# Designing a minibinder for a MalT-like TPR surface

The surface the binder covers is mostly helical, with leucines and aromatic rings bordered by charged side chains and short loops. It belongs to a MalT-like TPR region domain-containing protein from Streptomyces. Every structure and every change in binding described here is a computed prediction, not a measurement.

Target sequence: MLRSAYLSSLIHLPAGRPRAAQSAVDAALTRSPRTPKSEAGRLLCRTARVFALTGQGHLDRARADAEELRAESIGRGERWARTYTDCQLAVIALLQDQAAAASTHARSMLRGKRSIGDRYGLALGLDLLAAALAAEGAIEQAAAAPAAAEILRSSVGQPERGTPDARHVQARYRTRGSRSAGPGTPRGTDGPVRRHRIGRGASRPPGAGERGQLTRADP

Starting binder, 65 residues: MNIEKMYKEAVKTILKGSPSLDDEFLDEAIVAEYVPNVLYFNGKVDEEEIKEFLKYAKEKKKKLK

Here is the predicted structure of the unmutated complex.
Amino acid sequence: MLRSAYLSSLIHLPAGRPRAAQSAVDAALTRSPRTPKSEAGRLLCRTARVFALTGQGHLDRARADAEELRAESIGRGERWARTYTDCQLAVIALLQDQAAAASTHARSMLRGKRSIGDRYGLALGLDLLAAALAAEGAIEQAAAAPAAAEILRSSVGQPERGTPDARHVQARYRTRGSRSAGPGTPRGTDGPVRRHRIGRGASRPPGAGERGQLTRADP
Amino acid sequence: MNIEKMYKEAVKTILKGSPSLDDEFLDEAIVAEYVPNVLYFNGKVDEEEIKEFLKYAKEKKKKLK
């Protein structure tokens, strides 16, 4: 059923098993035709599938599914699942070196999270926006977003948990991590775009300057 | 991590953004709100934390009805 498949995905995804998560929700979605009665369960399973596809590096399909789900959510006035489609679209865009698209999606996520009062989601969205702005070379704006996210984390009772140091780099590497964002299909020798160009040991932020406008991630 | 605060915030967020989820899928949606937030703030979330939150949400769901 849709409920048990969704619950399985909520365990598989953070455990780094996105293929198992996809298999569970695909089976349930196939057996559950689109009816008003199945609409809520299908919404949840389709959302989980976007996360599972992203974690496997199936980025084109994950984008297509997220865009379809977002369009349906907009037409229905549904805002909760939609903000997670915005989140994944931003992550997908960063993985595809499309920094401008990523910042657009991150801003849409922030707008949606604000409209439903989700302070935890605002902190997540601000860090995603910071990553996108850094990828665009807008370093001063990127530096401001993590500070705002820290203030929000403090307001919801998590002041210290996340982030000692090098978080800006590790946050980007974490989205590339083999478990959550699985870099991609087994291409043999593909070169992830974020190999070592991303401050591998020099973790000092550029002082000023938007020279990063020349990054390959700008479309 | 304050689990009760996260639960209350998730309930408000979900019902405001997706009121049709207030019936059969509310506790699953609350867990879906919990997991990415914990993963973001802690850098990881283990299976036992998820199971504990599911148990907590199921108990609170009885009171919401």

The binder's second helix runs across target Tyr6, Leu10, Trp80, Tyr84 and Tyr120. Its first helix ends beside target Arg79, and its third rests on target Leu7 and Ile11. Each trial makes substitutions in the parent, the best binder so far, which stays in place unless a variant improves on it.

## The flanking helices and the rim

Trial 1 puts asparagine in place of Gly17, whose backbone hydrogen-bonds to the backbones of target Arg79 and Trp80. The modelled interface deteriorates sharply. No reliable binding arrangement emerges, perhaps because such a close approach of backbones leaves no room for a side chain.

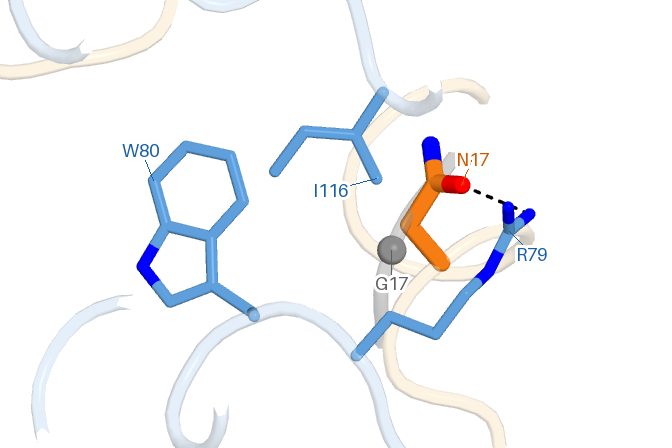
Asparagine (orange) in place of Gly17 (gray), with target Arg79, Trp80 and Ile116 (blue). Throughout, dashed lines are the polar contacts of just the one model drawn; the text follows the consensus of the predictions, so the two can differ.

Trial 2 tries arginine in place of Glu47, which lies against target Ile11. This is predicted to weaken binding. The binder's position becomes uncertain, and although charge reversal may matter, the old contact does not explain the loss.

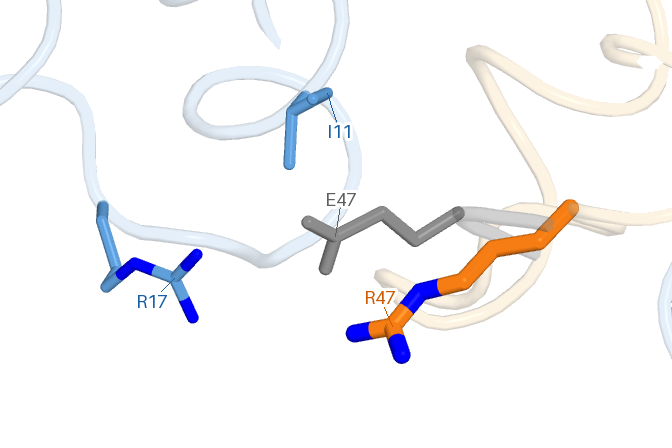
Arginine in place of Glu47, with target Ile11 and Arg17.

Trial 3 combines arginine in place of Glu24, glutamine in place of Glu28 and leucine in place of Ile50. Both glutamates form salt bridges with target Arg3, while Ile50 touches target Ile11. Predicted binding is about the same. The binder shifts, Gln28 touches target Tyr6, and Arg24 hydrogen-bonds to the backbone of target Lys37, possibly offsetting the lost bridges.

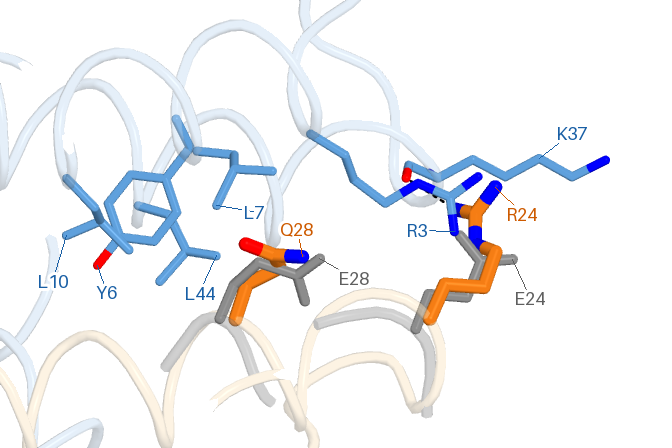
Arginine and glutamine in place of Glu24 and Glu28, with target Arg3, Tyr6 and Lys37.

## Polar contacts and the first loop

Trial 4 puts histidine in place of Tyr40 and glutamate in place of Val45. The tyrosine lies on target Ala123 and Leu124 and hydrogen-bonds to target Asp127 and Arg153; the valine touches target Pro14. The modelled interface deteriorates, leaving no dependable placement. Histidine may be too short for those bonds, or glutamate may suit the nonpolar proline poorly.

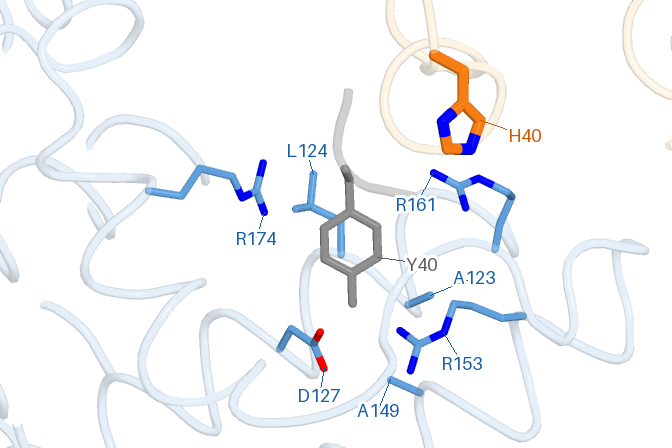
Overlay of histidine in place of Tyr40, with target Leu124, Asp127 and Arg153.

Trial 5 tests isoleucine in place of Thr13, which touches target Ile116 and Asp118, and glutamine in place of Glu33, which hydrogen-bonds to target Trp80 and Tyr84. The modelled interface holds roughly steady. Ile13 adds target Gly117, and Gln33 bonds to target Trp80 and Asp118. Relief of repulsion near that aspartate may be cancelled by losing the bond to target Tyr84 and the salt bridge from binder Glu24.

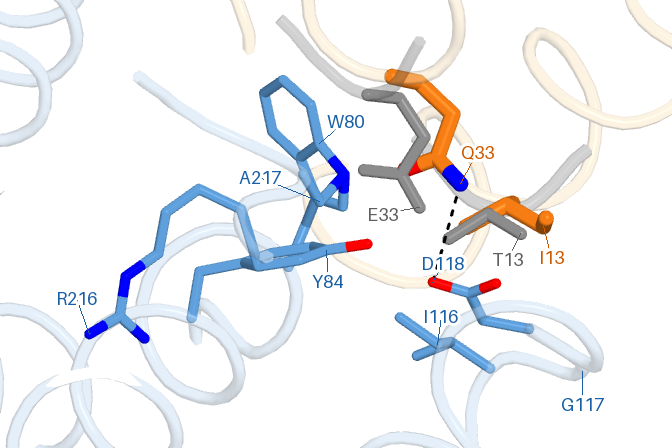
Isoleucine and glutamine in place of Thr13 and Glu33, with target Trp80, Ile116 and Asp118.

Trial 6 brings lysine in place of Glu9, alanine in place of Lys16 and proline in place of Ser18. The old residues contact target Tyr120, Arg79 and Ile116, and Glu78, respectively. The set is predicted to weaken binding greatly, and its contacts are uncertain. Proline cannot supply serine's hydrogen bond and restricts the loop, making it a plausible but unproven cause.

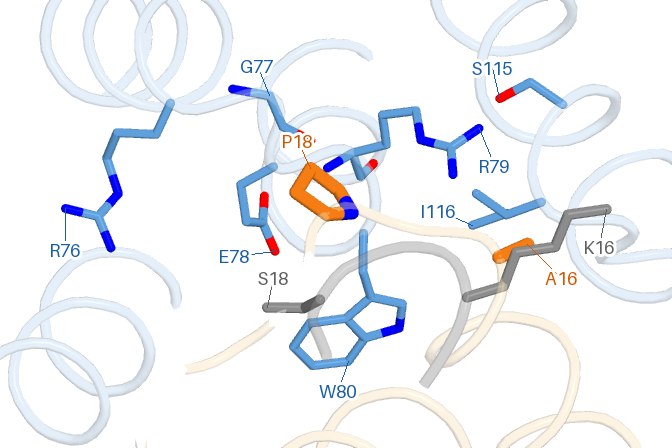
Overlay of alanine and proline in place of Lys16 and Ser18, with target Glu78, Arg79 and Ile116.

Trial 7 places proline in place of Leu21, a loop residue nestled among target Ala40, Leu44 and Trp80. The modelled interface deteriorates. No clear placement remains, probably because proline covers less of this hydrophobic patch or distorts the loop.

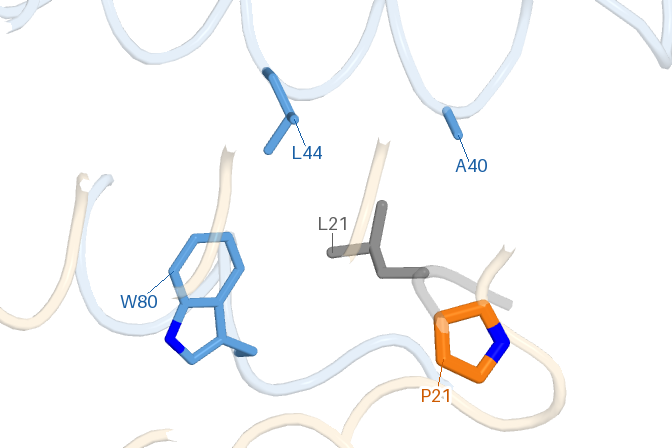
Overlay of proline in place of Leu21, with target Ala40, Leu44 and Trp80.

## The central aromatic face

Trial 8 introduces glycine in place of Ala32, tyrosine in place of Pro36 and glutamate in place of Phe41. The alanine touches target Tyr6, Leu10 and Trp80, the proline target Tyr84, and the phenylalanine a patch around target Tyr120. The modelled interface improves, and this variant becomes the parent.

In the shifted complex, Tyr36 hydrogen-bonds to target Tyr6 and meets target Phe51, Trp80 and Tyr84. Gly32 makes little contact, and Glu41 pairs with target Arg216. Filling the aromatic cluster while removing a proline from a helix plausibly helps, though no substitution is tested alone.

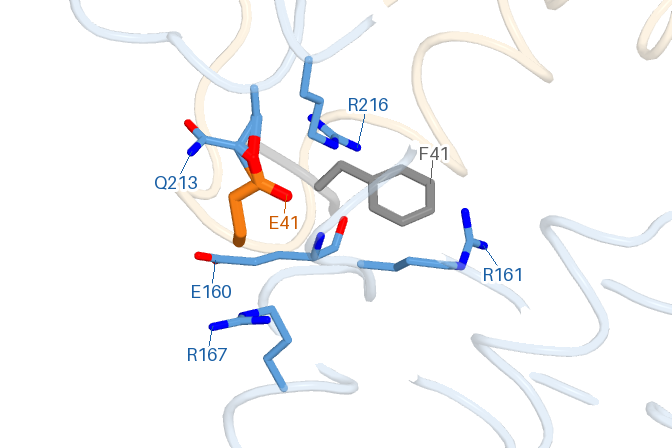
Overlay of glutamate in place of Phe41, with target Glu160 and Arg216.

Trial 9 uses lysine in place of Glu9, beside target Tyr120, and tyrosine in place of Phe25, which covers target Leu2, Arg3, Ala40, Gly41 and Leu44. The pair is predicted to strengthen binding, and both are carried forward. Tyr25 keeps most of the old contacts, while Lys9 forms a salt bridge with target Asp118, a possible source of the gain. Lysine here is therefore unlikely to explain trial 6 by itself.

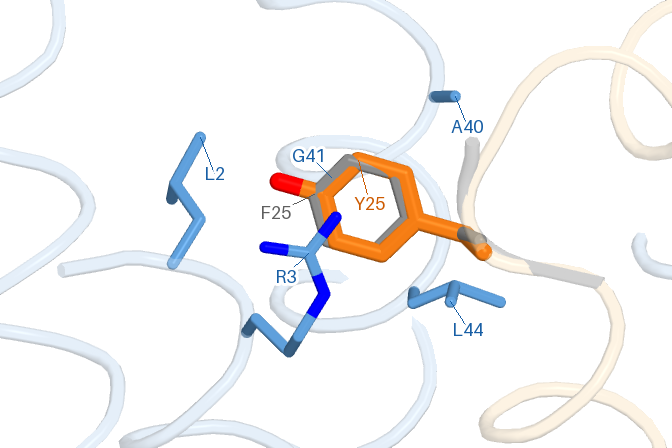
Tyrosine in place of Phe25, with target Arg3, Ala40, Gly41 and Leu44.

Trial 10 puts phenylalanine in place of both Tyr25, on that same patch, and Ala29, against target Trp80. It adds tyrosine in place of Lys44, which has no consistent partner. The modelled interface deteriorates severely, and the binder cannot be placed reliably. Since earlier parents accommodate Phe25, crowding at position 29 is a reasonable suspect.

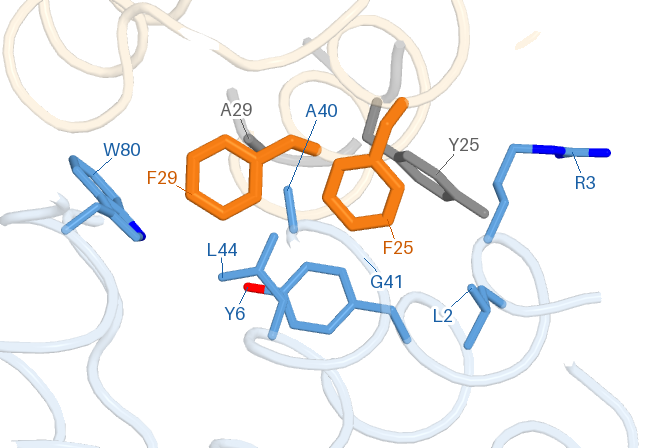
Phenylalanine in place of Tyr25 and Ala29, with target Tyr6, Leu44 and Trp80.

Trial 11 combines alanine in place of Leu21 with arginine in place of both Glu33 and Tyr40. The first two contact target Trp80, and Tyr40 now sits among target Phe51, Tyr84, Gln88 and Leu124. These substitutions are predicted to weaken binding greatly. The binder docks differently, with both arginines pairing with target Glu160, which suggests that new salt bridges do not make up for leaving the aromatic face.

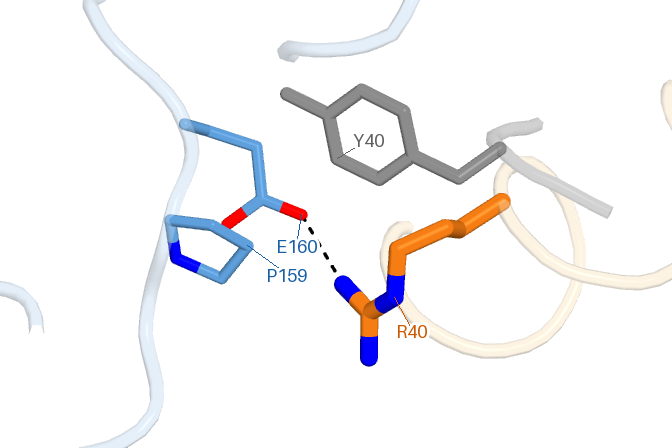
Overlay of arginine in place of Tyr40, with target Pro159 and Glu160.

Trial 12 tries phenylalanine in place of both Glu33 and Tyr36, with tyrosine in place of the unengaged Lys44. Glu33 hydrogen-bonds to target Trp80 and Tyr84, and Tyr36 to target Tyr6. The modelled interface deteriorates markedly. Phe36 stays in the cluster and Phe33 meets target Asp118 and Tyr120, but those hydrogen bonds and the Lys9 salt bridge disappear. Nonpolar contact alone seems insufficient here.

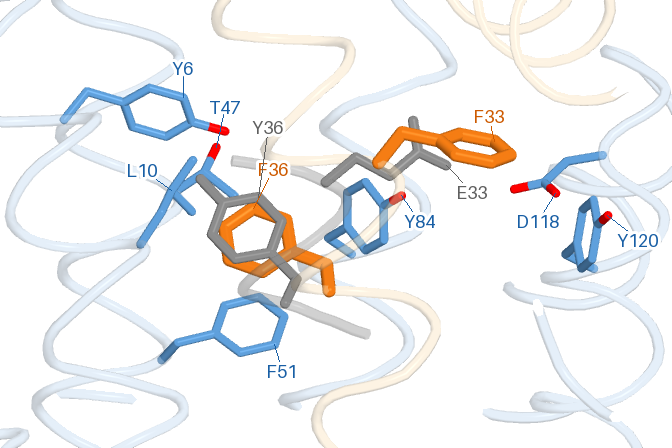
Phenylalanine in place of Glu33 and Tyr36, with target Tyr6, Phe51, Tyr84 and Asp118.

Trial 13 puts arginine in place of both Glu28 and Glu33, and phenylalanine in place of Tyr36. Glu28 pairs with target Arg3, and the others make the hydrogen bonds just described. A large weakening of binding is predicted. In a different arrangement, Arg28 pairs with target Glu78, Arg33 bonds to target Tyr120 and Phe36 leaves the cluster. The charge reversals probably disfavor the original alignment.

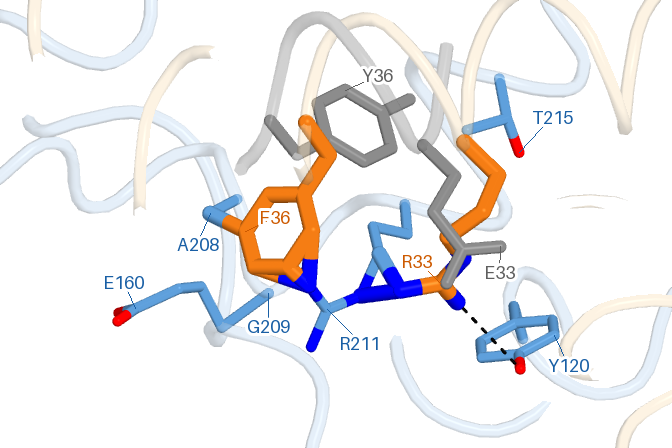
Overlay of arginine and phenylalanine in place of Glu33 and Tyr36, with target Tyr120 and Glu160.

## The end of the second helix and its neighbors

Trial 14 tests asparagine in place of Leu39, which touches target Leu13, Pro14 and Phe51, and arginine in place of Tyr40, which also touches that phenylalanine. The modelled interface deteriorates. Asn39 hydrogen-bonds to target Arg167, while Arg40 finds no lasting partner, so lost hydrophobic packing is a likely cost.

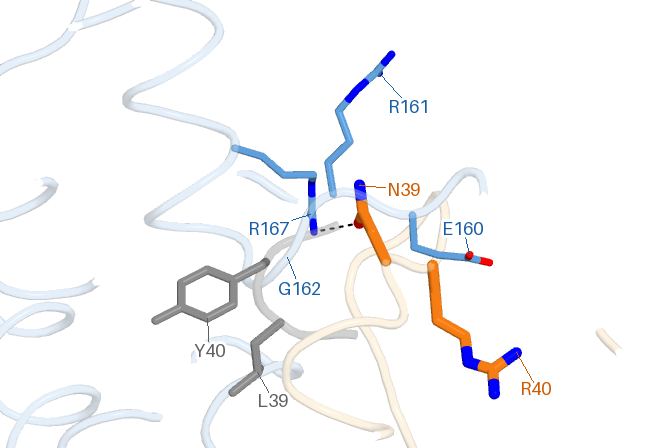
Overlay of asparagine and arginine in place of Leu39 and Tyr40, with target Glu160, Arg161 and Arg167.

Trial 15 puts asparagine in place of Glu49, a third-helix residue without regular target contact. This is predicted to weaken binding substantially, and no trustworthy complex results. The contacts do not explain it, although asparagine's lower helix propensity might.

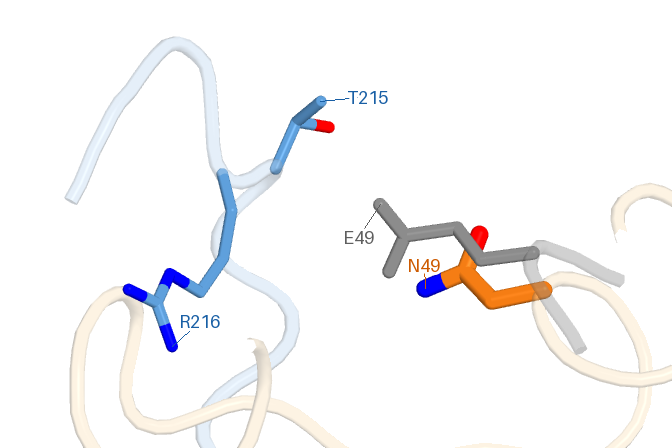
Overlay of asparagine in place of Glu49, with target Thr215 and Arg216.

Trial 16 brings tryptophan in place of Gly17, phenylalanine in place of Tyr36 and histidine in place of Tyr40. The glycine bonds to the target backbone, and the tyrosines to target Tyr6 and Gln88. The modelled interface deteriorates steeply, with the binder's position unresolved. Bulk at position 17 could be enough, as trial 1 suggests, but all three may contribute.

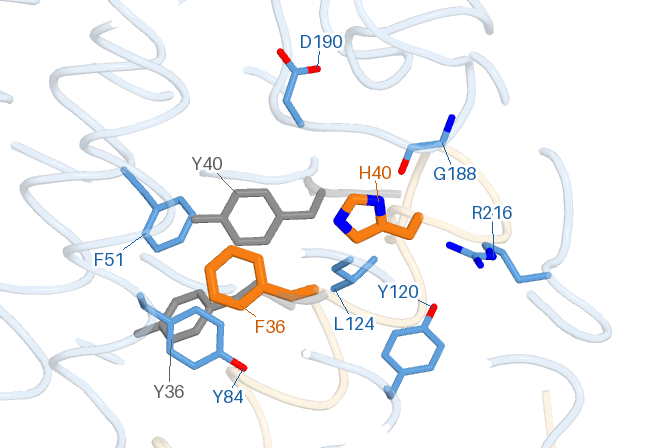
Overlay of phenylalanine and histidine in place of Tyr36 and Tyr40, with target Phe51, Tyr84 and Leu124.

Trial 17 tries aspartate in place of Asn37, which rests against target Tyr120. The modelled interface improves, and the substitution is kept. Asp37 retains that contact but lies near the like charge of target Asp118, so its own contacts do not explain the gain. An accompanying shift may help: binder Val31 reaches target Leu7 and binder Tyr40 reaches target Tyr120, although binder Tyr36 loses its hydrogen bond.

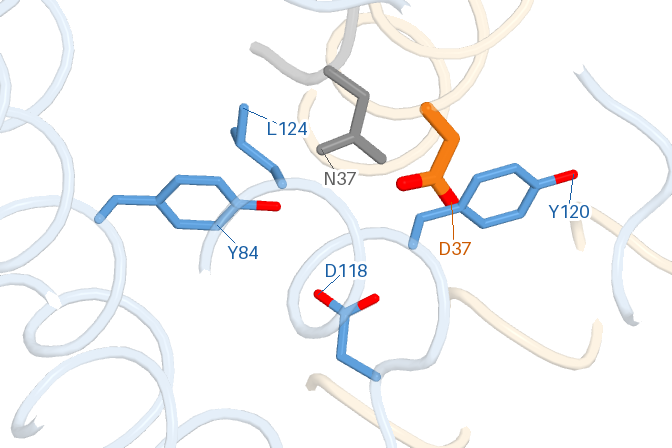
Aspartate in place of Asn37, with target Tyr84, Asp118 and Tyr120.

## The whole interface

The best design comes from trial 17 and is predicted to bind far better than the start. It carries the substituted residues Lys9, Tyr25, Gly32, Tyr36, Asp37 and Glu41.

Final binder: MNIEKMYKKAVKTILKGSPSLDDEYLDEAIVGEYVYDVLYENGKVDEEEIKEFLKYAKEKKKKLK

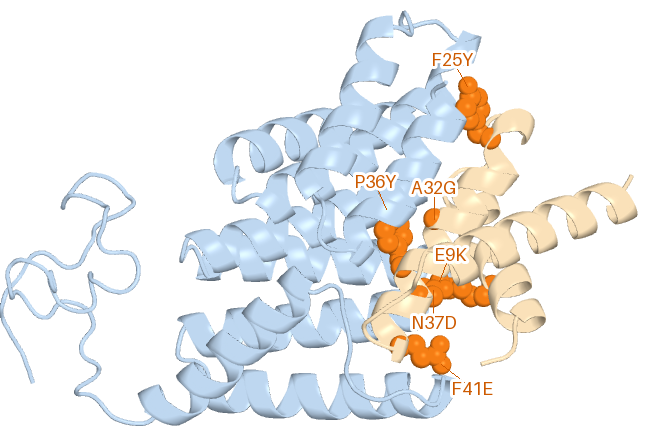
The final complex, with the target pale blue, the binder pale orange and side chains that differ from the start as orange spheres.

The predictions favor aromatic rings along the binder's second helix: Tyr25 against target Ala40 and Leu44, Tyr36 against target Phe51 and Tyr84, and Tyr40 on target Leu124 with hydrogen bonds to target Asp127 and Arg153. Nonpolar residues at binder positions 21 and 39 appear to support this packing.

They also favor glycine at binder position 17 for backbone pairing, and probably a small residue at 29. Position 33 suits glutamate or glutamine, either able to hydrogen-bond to target Trp80. Lysine at 9 complements target Asp118, and aspartate is preferred to asparagine at 37.

The predictions disfavor proline in the binder's first loop, arginine at 47 and asparagine at 49. Combinations that replace Tyr36 or Tyr40, or put arginine or phenylalanine at 33, are likewise best avoided, though those substitutions are never tested alone.